Engineer: The target is a contact-dependent growth inhibition system immunity protein from Enterobacterales.

Target sequence: MKFENIAYLLGAYFHQDWFYDAPSPDDVIRNFIERESTARILALKQELDQLLDSDKASISDSFIIDNNGYYDPHVDGLTVYEWLKKIQMMLI

Starting minibinder: SRDFAQAEGMYEFFLELKKYRDAMSEKEKELFKKKQKELADEQMKEAEELLKNADYSKMSPEEREELRKKENQLYINFIEKVLDEVEEEDAKLQ

Co-folded model of the target and the binder:
């Protein structure tokens, strides 16, 4: 099943030149929360829960690039899973 | 009790909410997640109703901001209800 709101976060906010929009990934997420409807924020939270709480969750190292995102969490010492989990925990 | 300031937007709200979540027991966190799930469809319907006749291309910046504030308040009210229900369940266990 395609995660439309995760793909939107990654493609629209972590686009190729995302660093010009914000100085850090955390600031990009702040921008998302401040700019997007609460309906989209809730839908994103539900998608993250589905993706990350599944017993069969398998998050490839290419997940972000496959969804048109240009942020590499490893530059900040995080795996892709750990970074997505961080976002999930920000949206409680 | 709770003081969810809305003046600066939803990011500040999530920061305040995180303080409440950090203070929750694991049982309360599970209740919160369960109640949030149970009430989510109602929240989405209320938000859709608020927005169904909005034509952003015909709205001034001030009108868009007022609509955004109303949508934000609907979400805050939804979370307040979730928190109230968690507290009610906790009271039953005493």

Analyst: All structures and binding outcomes here are computed predictions, not assay measurements.

Engineer: What happens to binding when the binder carries E12Y+R68S?

Analyst: E12, on helix 1, has no steady target contact; R68, on helix 3, hydrogen-bonds to the target backbone at E34, R35 and E36. Binding probably deteriorates. No reliable pose emerges. Serine may be too short for those bonds, though E12Y could also contribute.

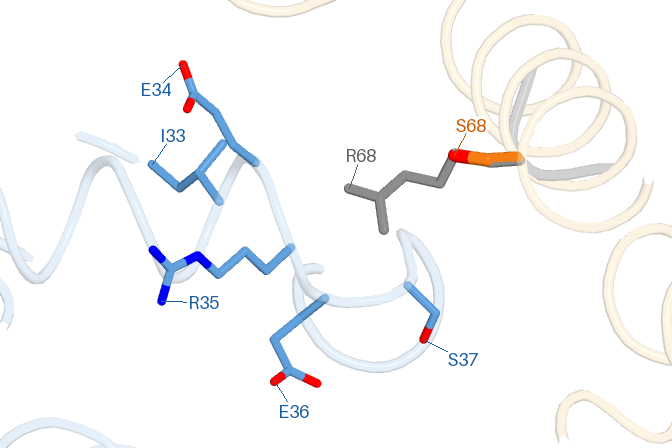
R68S by target E34, R35 and E36, with the old side chain gray, the new one orange and target residues blue. These views use one predicted model apiece and draw its polar contacts as dashes; a bond that most other predictions lack is treated as absent in the text.

Engineer: Would ordering Y11T+L17F give me a better binder?

Analyst: On helix 1, Y11 lies against target R30, I33 and E34, and L17 against target I92. No, the prediction is a worse binder. Its placement is uncertain; losing tyrosine's broad ring or crowding I92 could be responsible.

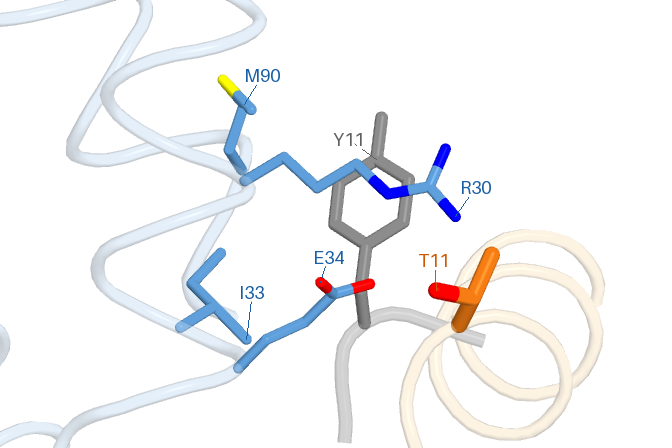
Y11T near target R30, I33 and E34.

Engineer: Can I order M10L+M44L without worrying about losing binding?

Analyst: M10, on helix 1, touches target T38; M44, on helix 2, touches target L42. Yes, predicted binding improves greatly, making this the incumbent. L10 now meets target I33, and L44 covers target A39 and L42. Binder F14 and Y75 also gain contact with target I92. The less flexible leucines may fit these nonpolar surfaces more snugly, but neither edit can be credited alone.

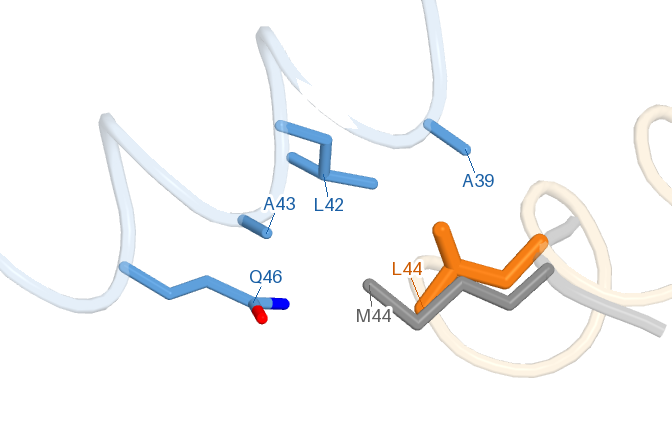
M44L beside target A39 and L42.

Engineer: Would L17D+E71N be preferred over the incumbent?

Analyst: L17 touches target I92, while E71, on helix 3, hydrogen-bonds to target T38's backbone and side chain. No, the incumbent is predicted to bind far better. The variant has no dependable pose. Aspartate puts charge beside a hydrophobic residue, and asparagine may fall short of T38.

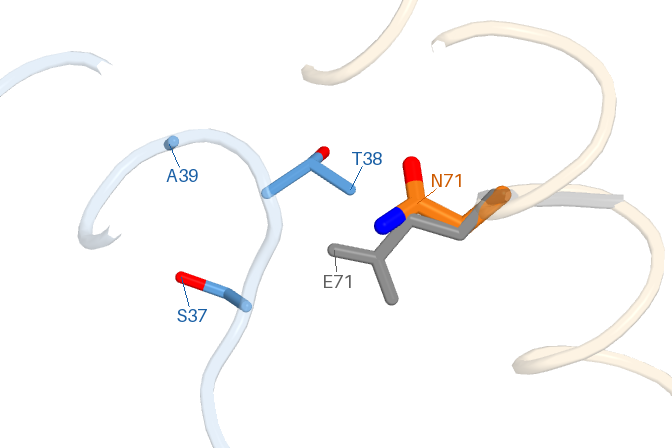
E71N near target S37, T38 and A39.

Engineer: Explain briefly how E71W changes binding.

Analyst: This replaces the same glutamate bonded to target T38. It sharply erodes predicted binding, leaving no convincing placement. T38 sits near the start of a helix, where backbone NH groups often welcome a carboxylate, and a bulky indole probably cannot substitute.

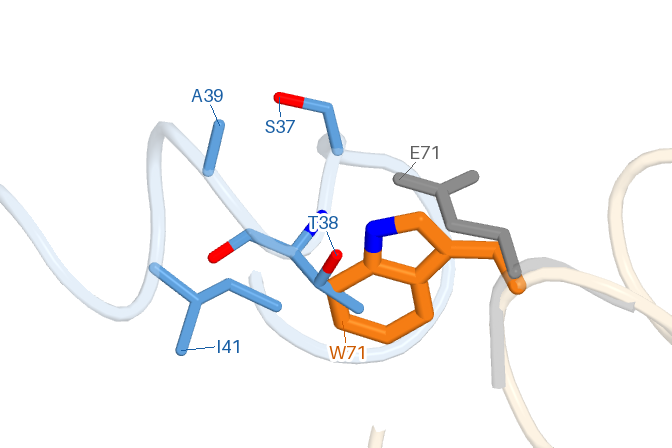
E71W near target S37, T38, A39 and I41.

Engineer: What happens with L10F+R21L?

Analyst: L10 touches target I33. R21, further along helix 1, rests on target M89 and I92 and hydrogen-bonds to M89's backbone. Predicted binding deteriorates severely, and the pose is unresolved. Phenylalanine may crowd I33, or leucine may lack arginine's reach.

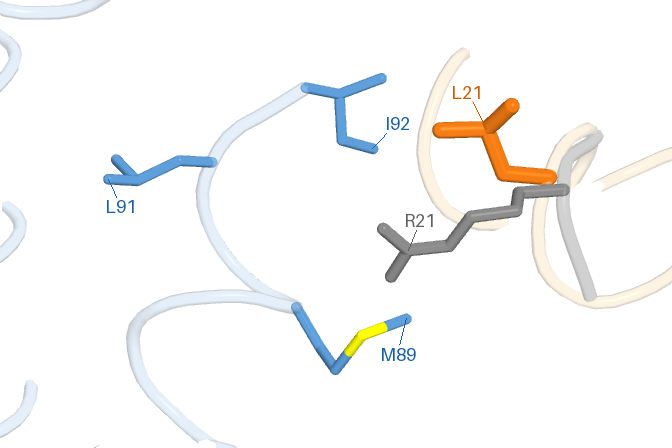
R21L by target M89, L91 and I92.

Engineer: Would ordering R21W give me a better binder than I have now?

Analyst: It replaces that arginine against target M89 and I92. Yes, a better binder is predicted, and it becomes the incumbent. W21 touches both residues without the backbone bond, its broad ring plausibly covering them better. Binder K18 gains contact with target I92, and binder Q43 with target L42. Meanwhile, binder Y75 leaves I92, and binder Y11 loses a backbone hydrogen bond to target E34.

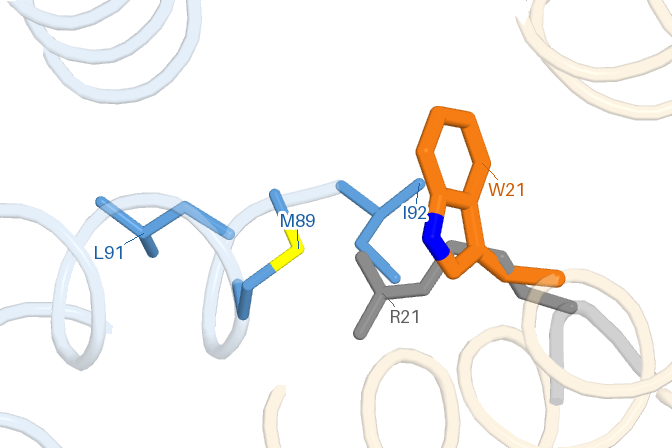
R21W by target M89, L91 and I92.

Engineer: Can I order K18Q+A91K without risking binding?

Analyst: K18, on helix 1, leans on target I92; A91, on helix 3, has no lasting contact. No, predicted binding drops steeply. Neither new residue holds a target contact, and the pose shifts. Losing lysine's packing may matter, but this round cannot separate the edits.

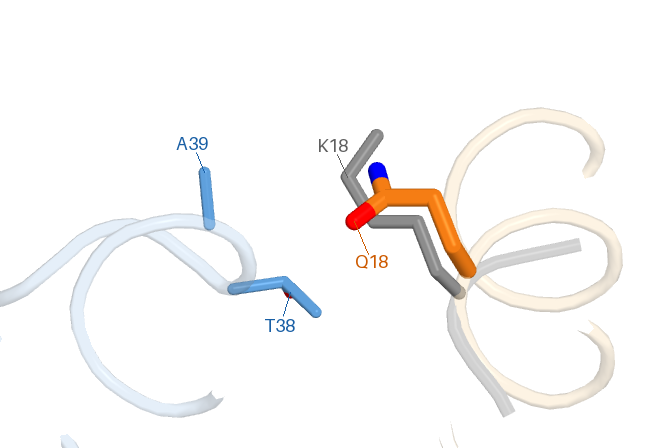
K18Q, shown with target T38 and A39.

Engineer: Would Y11E+R68K be preferred for engaging the target?

Analyst: Y11 currently covers target R30 and I33, and R68 bonds to the target backbone at I33 and E36. No, the incumbent is expected to bind much better. No trustworthy pose appears. Glutamate probably covers I33 poorly, and lysine may not reproduce arginine's spread of hydrogen bonds despite sharing its charge.

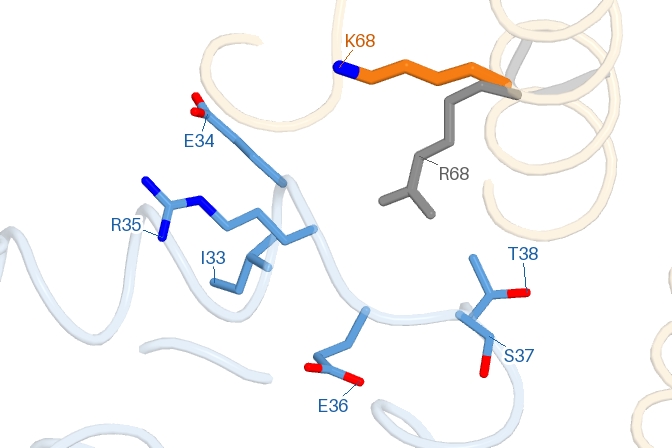
R68K beside target I33 through T38.

Engineer: How does R68V+Y75Q change binding?

Analyst: R68 supplies those backbone bonds, and Y75, also on helix 3, rests against target T38. The pair badly erodes modelled binding, with placement unclear. Valine's side chain cannot hydrogen-bond and glutamine lacks a ring; either loss could matter.

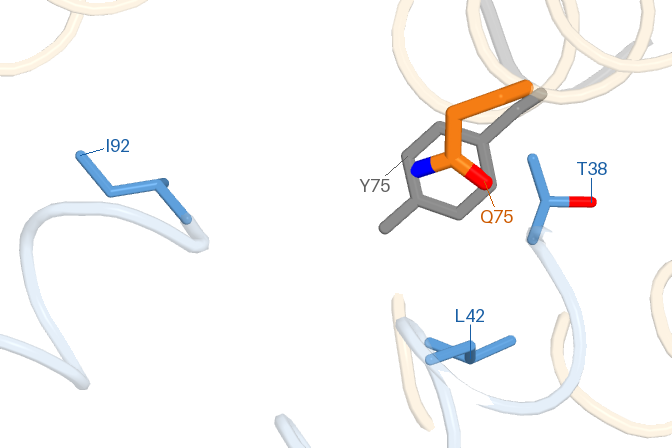
Y75Q near target T38, L42 and I92.

Engineer: What happens when the binder carries Y75F+F78R?

Analyst: Y75 touches target T38, and F78, a turn along helix 3, touches target L42. Binding is expected to deteriorate greatly. No clear pose results. Charge against L42 is a plausible cause, though the missing tyrosine hydroxyl may count too.

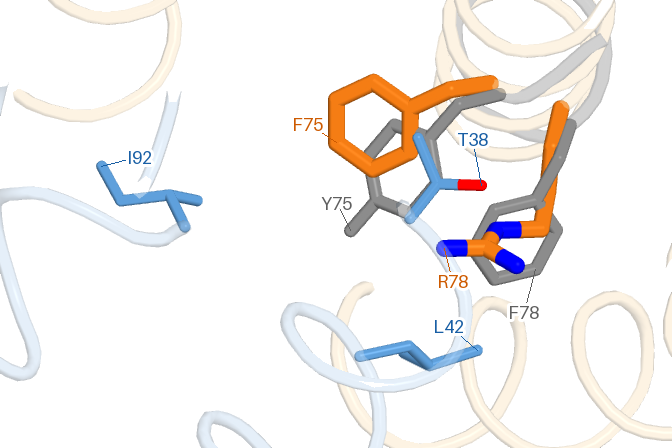
Y75F+F78R with target T38, L42 and I92.

Engineer: Would ordering L44K get me a better binder?

Analyst: L44 sits against target A39 and L42. No, a far worse one is predicted. K44 makes no steady contact, suggesting this nonpolar patch disfavors charge. Binder Q43 loses target L42, and binder E71 its bonds to target T38. New contacts, from binder R68 to target E34 and binder N72 to T38, apparently cannot compensate.

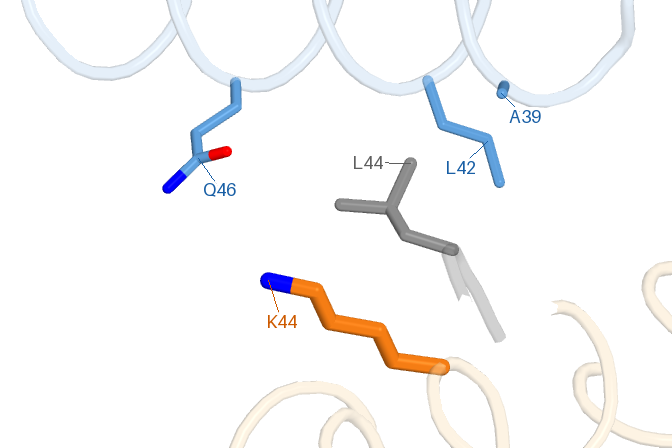
L44K beside target A39, L42 and Q46.

Engineer: Can I order W21F without worrying about binding?

Analyst: W21 spans target M89 and I92. No, computed binding falls heavily, and no reliable pose remains. Being aromatic seems insufficient; the smaller ring may not bridge both residues.

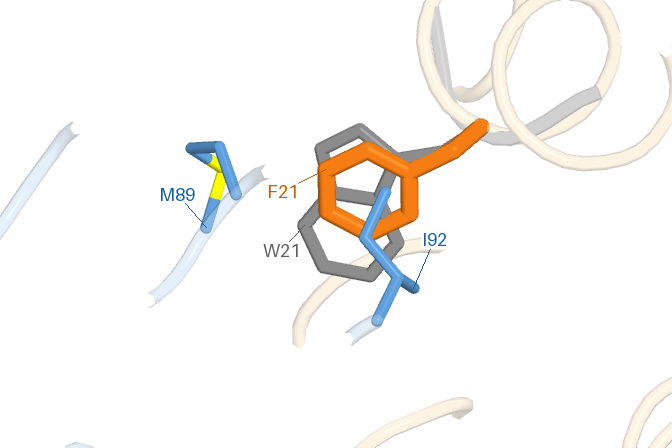
W21F by target M89 and I92.

Engineer: Would K18L be preferred over the incumbent?

Analyst: K18 contacts target I92. No, the incumbent is predicted to bind far better. L18 still touches I92, and binder Y11 regains its backbone bond to target E34, so the contacts do not explain the loss.

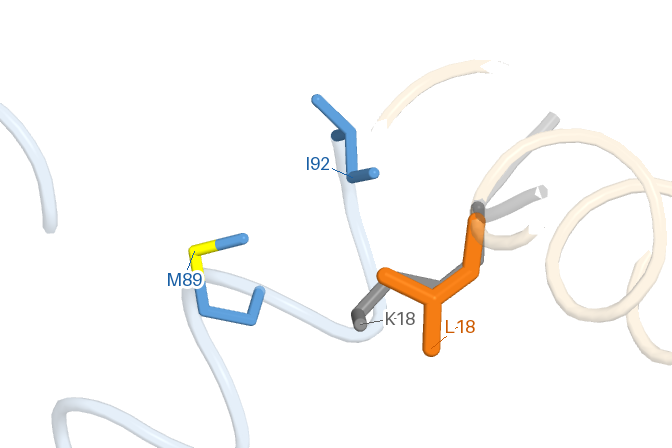
K18L by target M89 and I92.

Engineer: Explain how Y11V+F14Y changes binding.

Analyst: Y11 meets target R30 and I33; F14, on helix 1, nestles among target I33, I41, L91 and I92. The edits strongly erode predicted binding and leave the pose uncertain. A hydroxyl may suit that hydrophobic cluster poorly, and valine may cover too little surface.

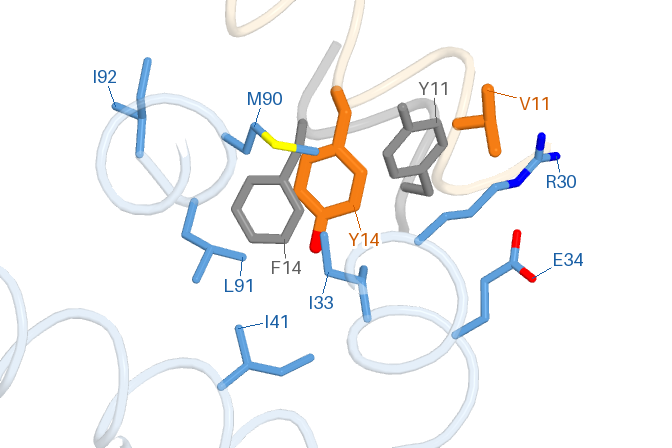
Y11V+F14Y among target R30, I33, I41, L91 and I92.

Engineer: What happens to binding with D3E?

Analyst: D3 lies in a binder loop without steady target contact. Predicted binding stays about level, so the incumbent stands. E3 has no steady contact either, and keeping the charge there presumably changes little.

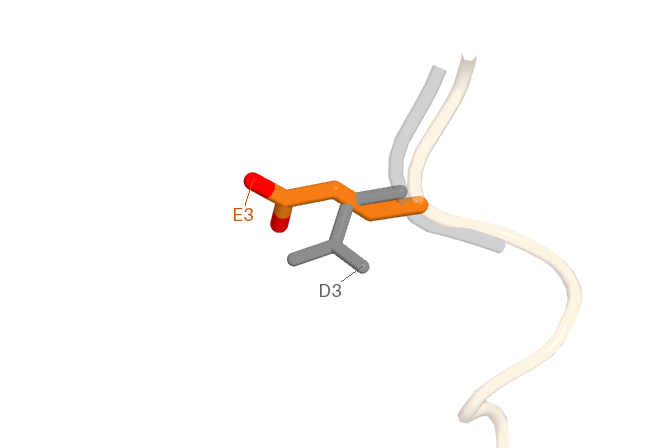
D3E, with no target residue close enough to draw.

Engineer: Which design is best overall?

Analyst: The one carrying M10L+R21W+M44L, with a confidently modelled interface and far better predicted binding than the start.

Final sequence: SRDFAQAEGLYEFFLELKKYWDAMSEKEKELFKKKQKELADEQLKEAEELLKNADYSKMSPEEREELRKKENQLYINFIEKVLDEVEEEDAKLQ

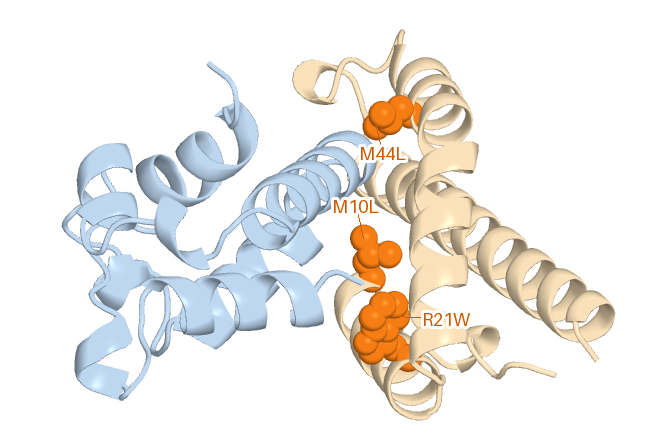
The final complex, target pale blue and binder pale orange, with binder L10, W21 and L44 as orange spheres.

Engineer: What does this target want from a binder?

Analyst: The predictions favor hydrophobic coverage of two areas. Binder L10, Y11, F14, L17 and W21 cover the surface running from target I33 to M89 and I92, while binder L44 and F78 cover target L42. They also favor polar anchors: glutamate at binder position 71 bonding to target T38, with binder Y75 alongside, and arginine at binder position 68 reaching the target backbone.

Single edits give the clearest support for keeping binder K18, W21, L44 and E71; the other preferences rest on paired edits. The predictions disfavor charge on the nonpolar patch at target A39 and L42, a smaller ring at binder position 21, tryptophan at 71, and leucine at 18, even though it preserves the contact.